Fitting a minibinder to a leucine-rich site on methyltransferase H

A hydrophobic patch bordered by charged and polar groups asks a binder to cover the nonpolar surface without burying polar atoms unpaired. That was the problem posed by this leucine-rich site on ribosomal RNA large subunit methyltransferase H from Myxococcota. Every structure and binding outcome here was computed, and nothing was measured.

Target sequence: MRLRLLAVGKLKQAGLEALVDDYRKRSRALLPIELQWLRDMDGLRAKSPAGSRGSGPRRRVVLDERGQQIDSEALAGWLGSWRDQGVREVDFLIGDAHGFTPADREGADRVLALSKLTLPHRLAQVLLVEQLYRAGTILAGHPYHHR

Starting binder, 69 residues: SMFDQVREHLRKIFAWAVREGFSPELIGVVLEQTLEQEKNIGADVSPEEFAELYEEADRLVEALRRARQ

Here is the predicted structure of the unmutated complex.
């Protein structure tokens, strides 16, 4: 099972890009993470079109402040359950600063909130990659939590 | 004061990031980006006061590194 992080907008900062690359490298042996930047929301929707929820080889997770805030064990639980169901690909969608519509959220398998706190928008990609790496370590039983 | 408000927000972000289990390196980036955003939206905080907030962020991260070793 592979993970796709699909985001509107490049990070545009070498320090943030380096962190994302490091987590993606560490995750290759756990759950491979693909990162793709899209120009706008239409490009994002075209790359990961909405389908019937809970069907087929793909799942879609929309990142939105109105979403479910979960801990790392719960996120690992989602990924583990989907892997056990034969899901091949999980898309994590990060929109622009204006966010997603109600229709976008309704069309997703999950709506995820990284924090209820107001955070700089560009951090969403970095925080998500770290959380996906962490979830992979939990599923594999590797010690990371105590670094 | 606006300084106190920004400082309280920084500390809430730090506490949240520690609870999430983020590495000290990632927490440092989160705090720096938080302060840059406050600065860019025109918070009524002097350059000297922002320097104190950046130094406090560095001290918080360094203390966390030591505590986790």
């Amino acid at each position: 099972m592979r993970l796709r992080l699909l985001a509107v907008g490049k990070l545009k900062q070498a320090g943030l890009e380096a962190l994302v690359d490091d987590y993606r490298k560490r995750s290759r042996a756990l759950l491979p993470i693909e990162l793709q930047w899209l120009r706008d929301m239409d490009g994002l929707r075209a790359k990961s079109p909405a389908g019937s929820r809970g069907s087929g080889p793909r799942r879609r997770v929309v990142l939105d402040e109105r979403g479910q805030q979960i801990d790392s064990e719960a996120l690992a639980g989602w990924l583990g359950s989907w892997r056990d169901q034969g899901v091949r690909e999980v898309d994590f969608l990060i929109g622009d600063a204006h966010g997603f519509t109600p229709a976008d959220r309704e069309g997703a398998d999950r709506v995820l909130a990284l924090s209820k706190l107001t955070l700089p928008h560009r951090l969403a990609q970095v925080l998500l990659v770290e959380q996906l790496y962490r979830a992979g370590t939990i599923l594999a039983g590797h010690p990371y939590h105590h670094r | 004061s606006m300084f106190d408000q920004v400082r309280e927000h920084l500390r809430k972000i730090f506490a949240w990031a520690v609870r999430e289990g983020f590495s000290p390196e990632l927490i440092g980036v989160v705090l720096e980006q938080t302060l840059e955003q406050e600065k860019n939206i025109g918070a009524d905080v002097s350059p000297e006061e922002f320097a104190e907030l950046y130094e406090e962020a560095d001290r918080l991260v360094e203390a966390l590194r030591r505590a986790r070793q």

The binder met the site with its first two helices and the loop between them. Each step mutated the template, meaning the best design so far, which was initially this starting binder. Residues belong to the binder unless identified as the target's.

Step 1 combined E20H, E25K and L26F. E20 had grazed target Q131 and R134, E25 had grazed target L19, and L26 had rested against target L127 and E130. With these mutations, the binder was expected to bind far less tightly, and the template stayed. The variant could not be placed reliably. A phenyl ring at 26 may have crowded the target helix, but the charge changes could also have been responsible.

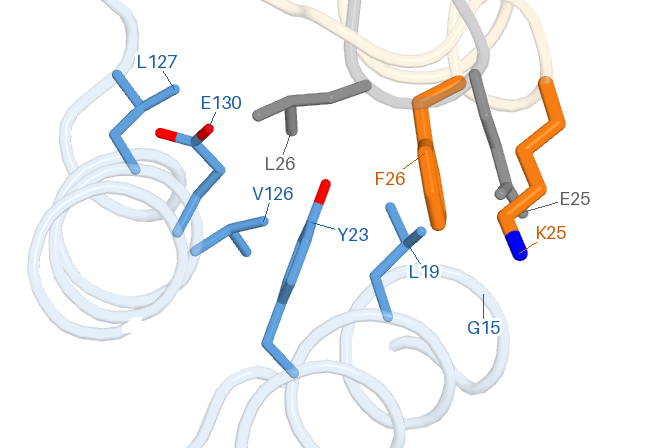
L26F and E25K laid onto the template's pose near target L19, L127 and E130, with old side chains gray, new ones orange and target residues blue. Here and below, any dashes link polar atoms that lie close in one sampled model; only those that persist from model to model count as bonds in the text.

Step 2 paired W16I with L26R. W16 had covered target S115, L117 and L119, while L26 lay against target L127 and E130. According to the prediction, the pair made the binder much worse at holding the target, and it was dropped. No dependable complex emerged. Plausibly, isoleucine covered too little surface, or arginine brought charge too close to a leucine.

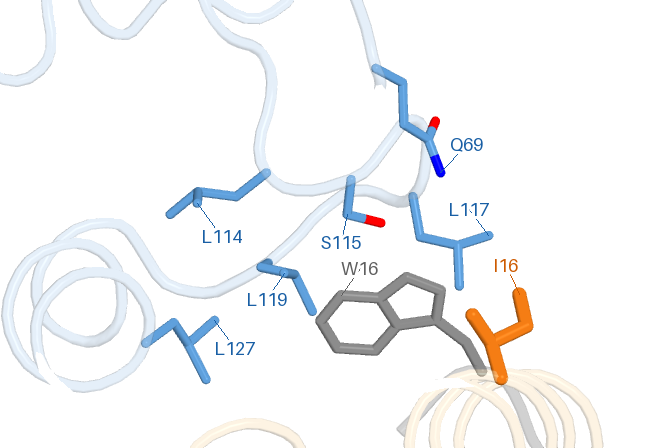
W16I laid onto the template's pose beside target S115, L117 and L119.

Step 3 introduced T34W and R68Y. T34 had only brushed target P120, and R68, in the third helix, had no lasting target contact. Relative to the template, this variant probably bound about the same, and it was not adopted. W34 leaned on target P120, while Y68 stayed out of the interface. The added ring contact apparently offered little.

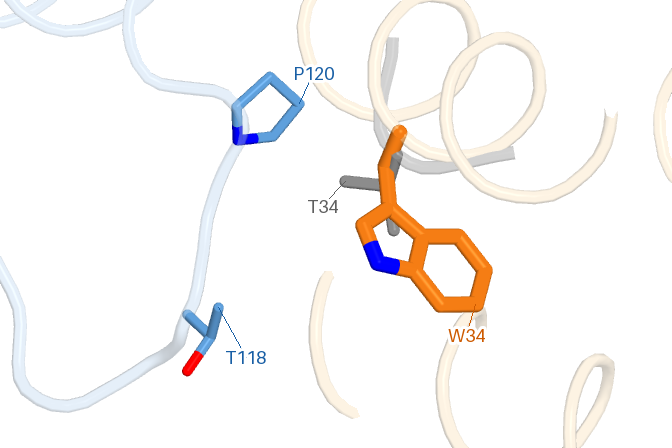
T34W beside target T118 and P120.

Step 4 brought together L10A, V29L and Q33L. L10 had no steady partner on the target, V29 touched target L19, and Q33 hydrogen-bonded to target Q13 while lying against its P120 and L123. With these mutations, predicted binding weakened sharply, and the template stood. The binder's position became uncertain. Either new leucine might have fitted poorly, or the small alanine might have loosened the binder's own fold.

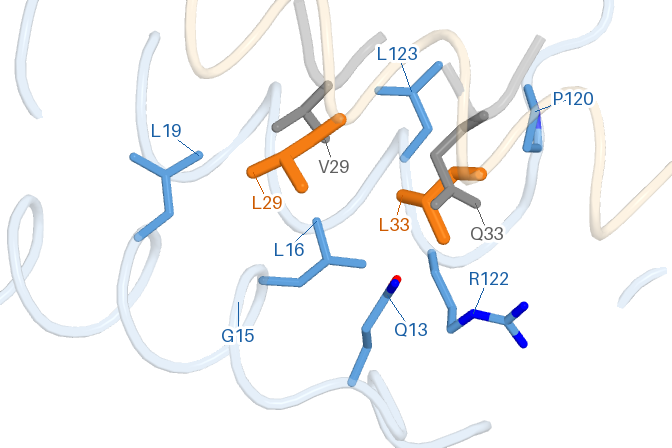
Q33L and V29L near target Q13, L19, P120 and L123.

Step 5 made E20R, V29D and V30Q. E20 had been at the fringe of target Q131 and R134, and the valines had met target L19 and L123, respectively. The predicted affinity trailed the template's by a wide margin, so the set was discarded. There was no trustworthy pose to inspect. Aspartate facing a leucine was a plausible liability, since burying a charge is costly, but it was not tested separately.

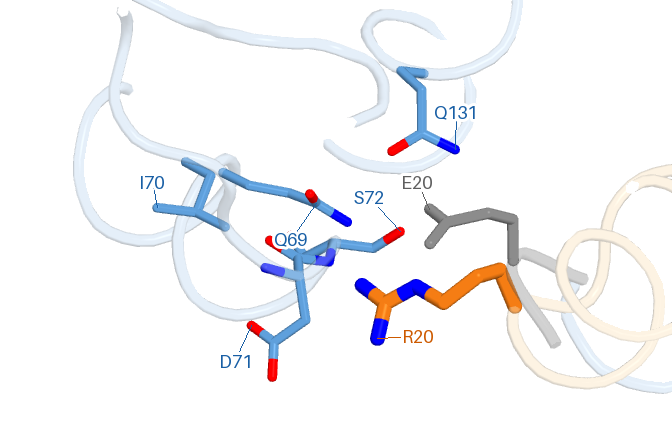
E20R laid onto the template's pose near target I70, D71 and Q131.

Step 6 tested L26I alone, at the position adjoining target L127 and E130. With L26I, the binder was expected to bind much less tightly, and the template kept its leucine. The model gave no reliable placement. Isoleucine is equally large but branches nearer the backbone, so shape probably mattered in this background.

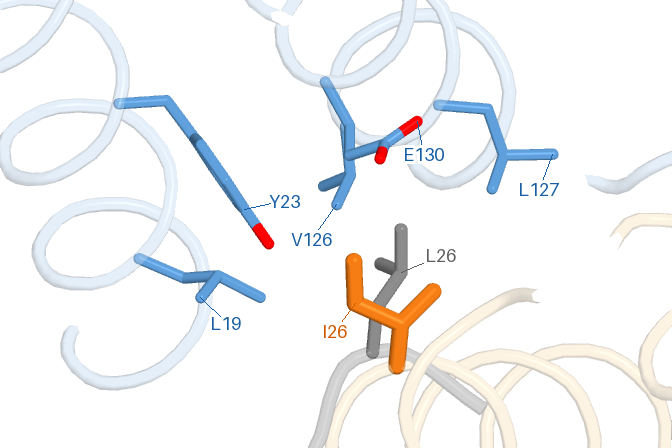
L26I among target Y23, L127 and E130.

Step 7 made the single mutation W16Y, replacing the ring over target S115, L117 and L119. The prediction had W16Y making the binder far worse at holding the target, and it was rejected. The complex was left unresolved. As with isoleucine earlier, a smaller side chain had replaced tryptophan, suggesting that this surface needed the breadth of the indole.

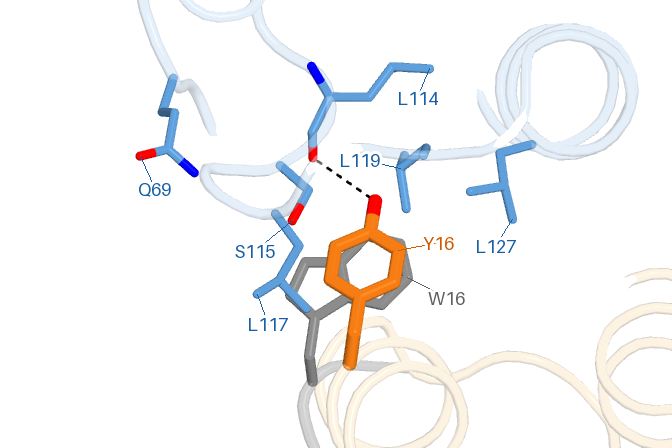
W16Y beside target S115, L117 and L119.

Step 8 combined K12A, I13V and V30W. K12 had skimmed target L117, I13 had contacted target L117 and L119, and V30 had sat against target L123. Relative to the template, the variant probably bound far worse, and it was set aside. No credible binding mode appeared. Tryptophan may have overfilled the space at 30, although the mutations were not separated.

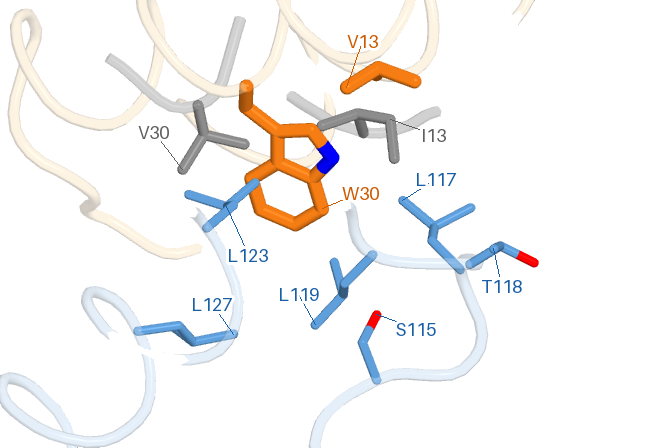
V30W and I13V near target L117, L119 and L123.

Step 9 joined L26I with Q33L, changing the residue against target L127 and E130 and the one that met target Q13, P120 and L123. With both, modelled binding weakened greatly, and the template was unchanged. Placement was again uncertain. L26I alone had done the same, so this showed only that Q33L did not rescue it.

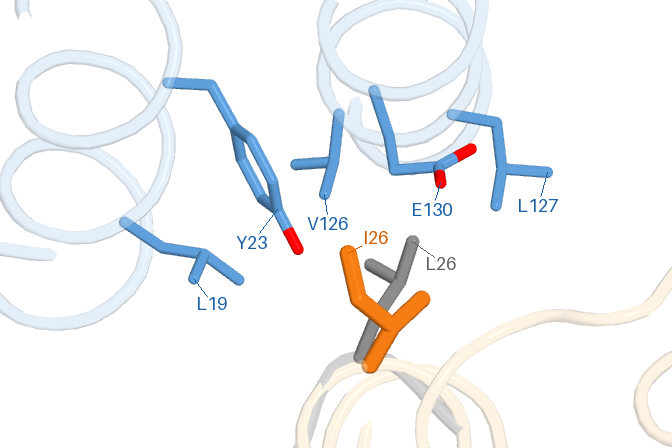
L26I near target L19, L127 and E130.

Step 10 paired Q33F with Q37K. Both glutamines had touched target P120, and Q33 also reached target Q13 and L123. The computed affinity fell far short of the template's, and neither mutation was kept. Without a dependable pose, the cause stayed open. A rigid ring may have fitted badly, or lysine may have been repelled by nearby target R122.

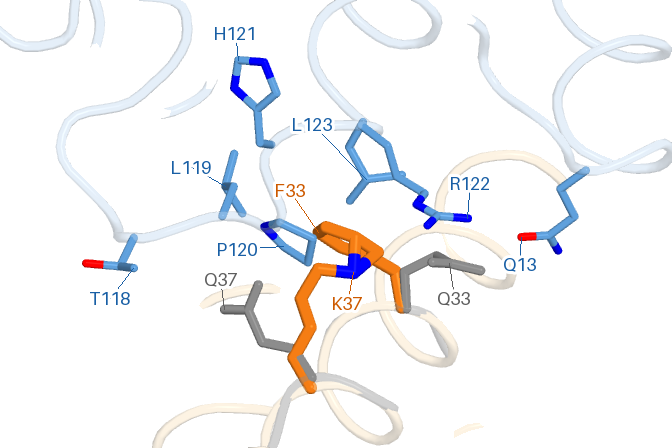
Q33F and Q37K laid onto the template's pose near target Q13, P120 and R122.

Step 11 combined E20R with L26I. E20 had made only slight contact with target Q131 and R134, and L26 had lain against target L127 and E130. With this pair, the binder was expected to bind more tightly, and it became the template. R20 hydrogen-bonded to the backbone of target I70 and L114 and to target Q131, while I26 settled against target Y23. Since L26I alone had fared badly, arginine made the difference in that background, probably by anchoring the first helix. Its earlier showing in step 5 may therefore have reflected its companion mutations.

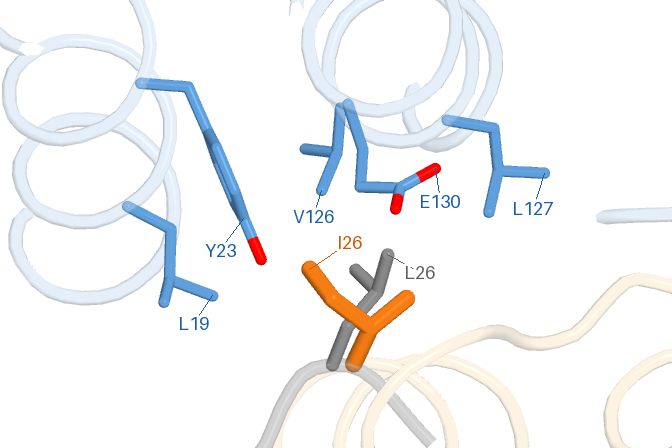
L26I beside target Y23, L127 and E130.

Step 12 made R20Y and I26L, changing the arginine bonded to target I70, L114 and Q131 and the isoleucine on target Y23. According to the prediction, the binder became worse at holding the target, so R20 and I26 stayed. Y20 kept only the backbone bond to target I70. L26 returned to target L127 and E130, and K12 gained contact with target L117. A lone hydroxyl probably could not replace arginine's spread of donors, though position 26 may have contributed.

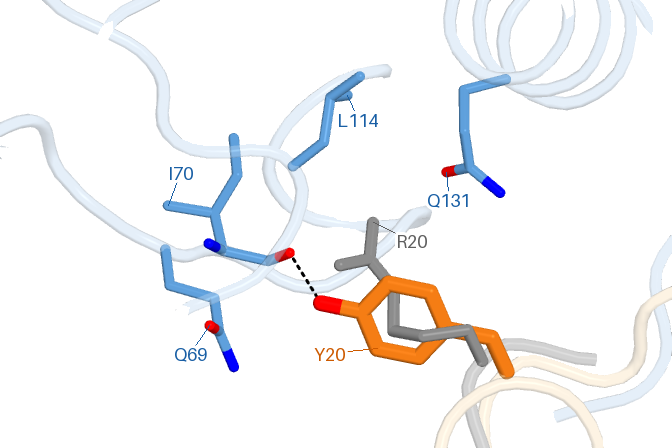
R20Y near target I70, L114 and Q131.

Step 13 tested Q33L alone. In this template, Q33 hydrogen-bonded to target Q13 and touched target L123. Relative to the template, the variant probably bound much worse, and it was dropped. It had no convincing pose, like both earlier variants containing L33. Leucine may have surrendered the hydrogen bond without having the shape to compensate.

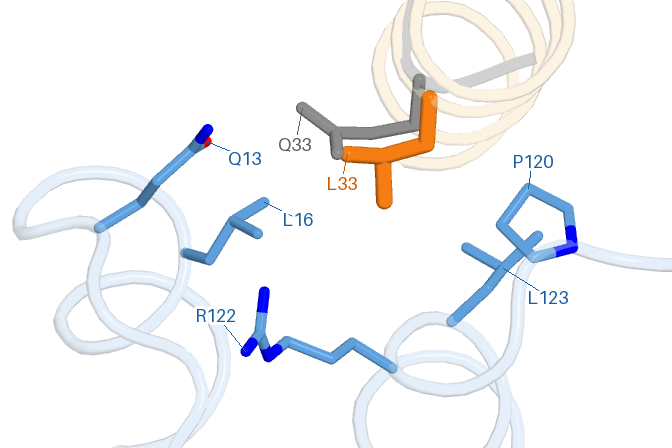
Q33L near target Q13, P120 and L123.

Step 14 combined I13V, V30S and Q33M. I13 had contacted target L119, V30 and Q33 had both touched target L123, and Q33 had bonded to target Q13. With these mutations, predicted binding improved, and all were carried forward. V13 and S30 kept their predecessors' partners. M33 lacked the hydrogen bond but nestled among target L16, P120, R122 and L123. Its flexible, unbranched chain may have fitted where leucine and phenylalanine did not, though the credit belonged to the set.

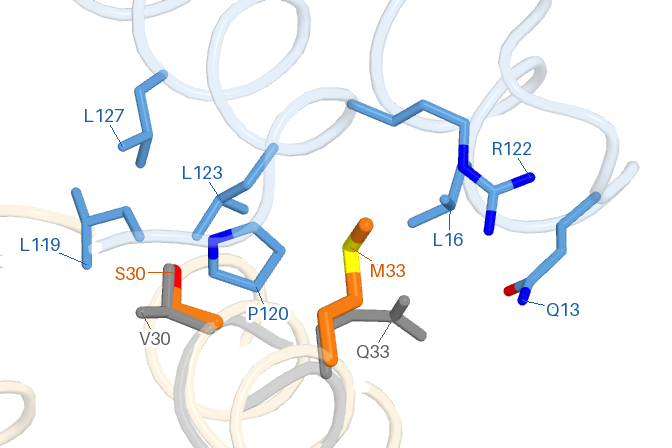
Q33M and V30S among target L16, P120, R122 and L123.

Step 15 introduced T34F and Q37H. T34 had grazed target P120, and Q37 had rested on it. The predicted affinity lagged far behind the template's, which was retained. F34 still only grazed target P120 and H37 still rested there, while H9 no longer lay against target T118. The rings may have displaced the binder, but these small contact changes did not explain so large a loss.

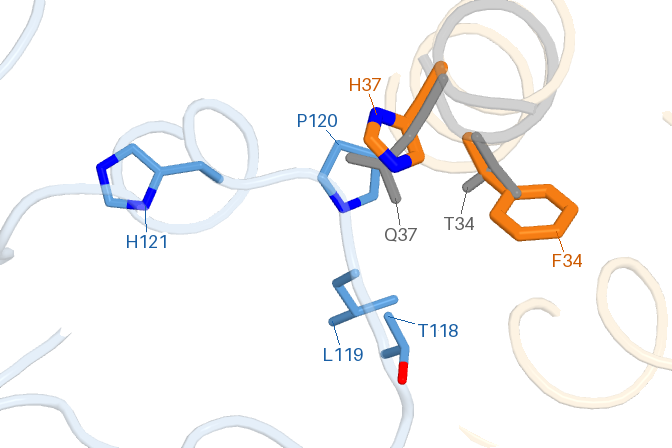
Q37H and T34F near target T118 and P120.

Step 16 paired H9Y with E25M. H9 had lain against target T118 and hydrogen-bonded to its backbone, and E25 had touched target L19. With this pair, the binder was expected to bind far less tightly, and the template remained. No reliable complex was obtained. The longer tyrosine may have missed histidine's backbone bond, but E25M could not be excluded.

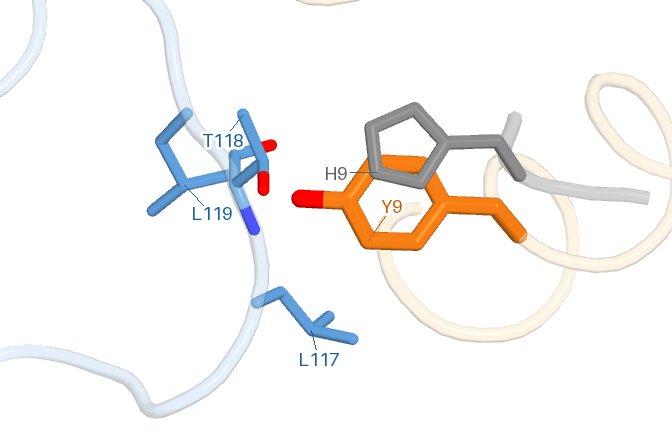
H9Y laid onto the template's pose beside target L117, T118 and L119.

Step 17 made S23P in the connecting loop, where the serine had lightly touched target Y23. According to the prediction, S23P made the binder better at holding the target, and it was kept. P23 lay against target E130, and E25 gained a hydrogen bond to target Y23, although R20 lost its bond to the backbone of target L114. Proline probably stiffened the loop in a useful conformation while adding contact.

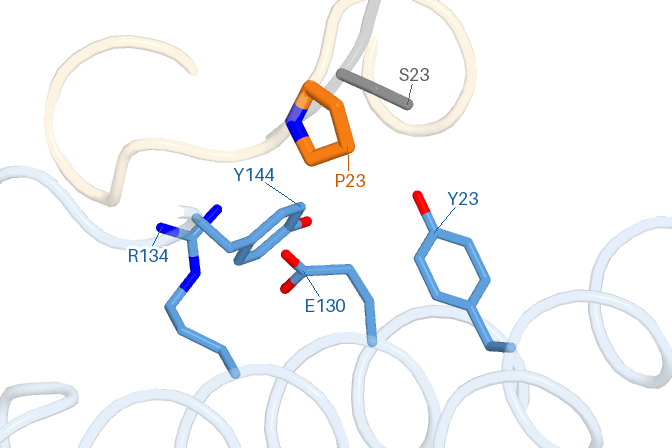
S23P near target Y23, E130 and R134.

That variant was the best overall, carrying I13V, E20R, S23P, L26I, V30S and Q33M. It was predicted to bind far better than the start, with a confidently modelled interface.

Final binder: SMFDQVREHLRKVFAWAVRRGFPPEIIGVSLEMTLEQEKNIGADVSPEEFAELYEEADRLVEALRRARQ

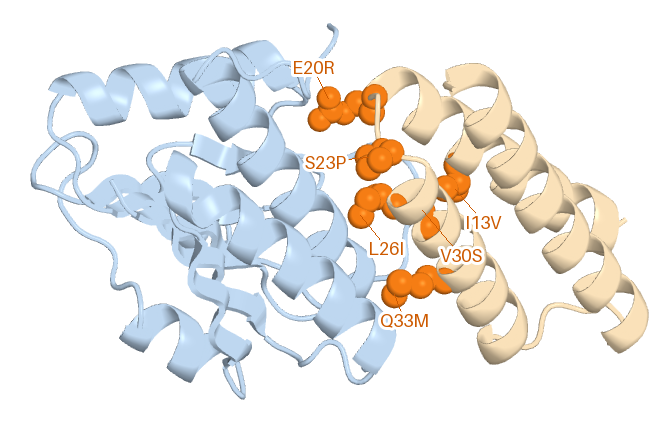
The whole final complex, with the target pale blue, the binder pale orange and side chains that differ from the start as orange spheres.

The predictions favored close-fitting nonpolar side chains over the leucines: a broad tryptophan at 16 across target L117, L119 and L127, valine at 13 on target L119, and flexible methionine at 33 between target L16 and L123, accompanied by a small residue at 30. F22 and V29, unchanged in the final design, covered target L127 and L16, respectively. Around this center, the models favored arginine at 20 bonding to target Q131 and the I70 backbone, and loop proline at 23 against target E130. Hydrogen bonds from H9 to target T118, the G21 backbone to target R134, and E25 to target Y23 completed the rim.

The clearest things to avoid, according to the predictions, were tyrosine at 16, leucine at 33, and isoleucine at 26 without the arginine at 20. Less certainly, because they were tested only in combinations, the predictions also disfavored aromatic rings at 26, 30, 33 and 37, and charges facing the leucines at 26 and 29.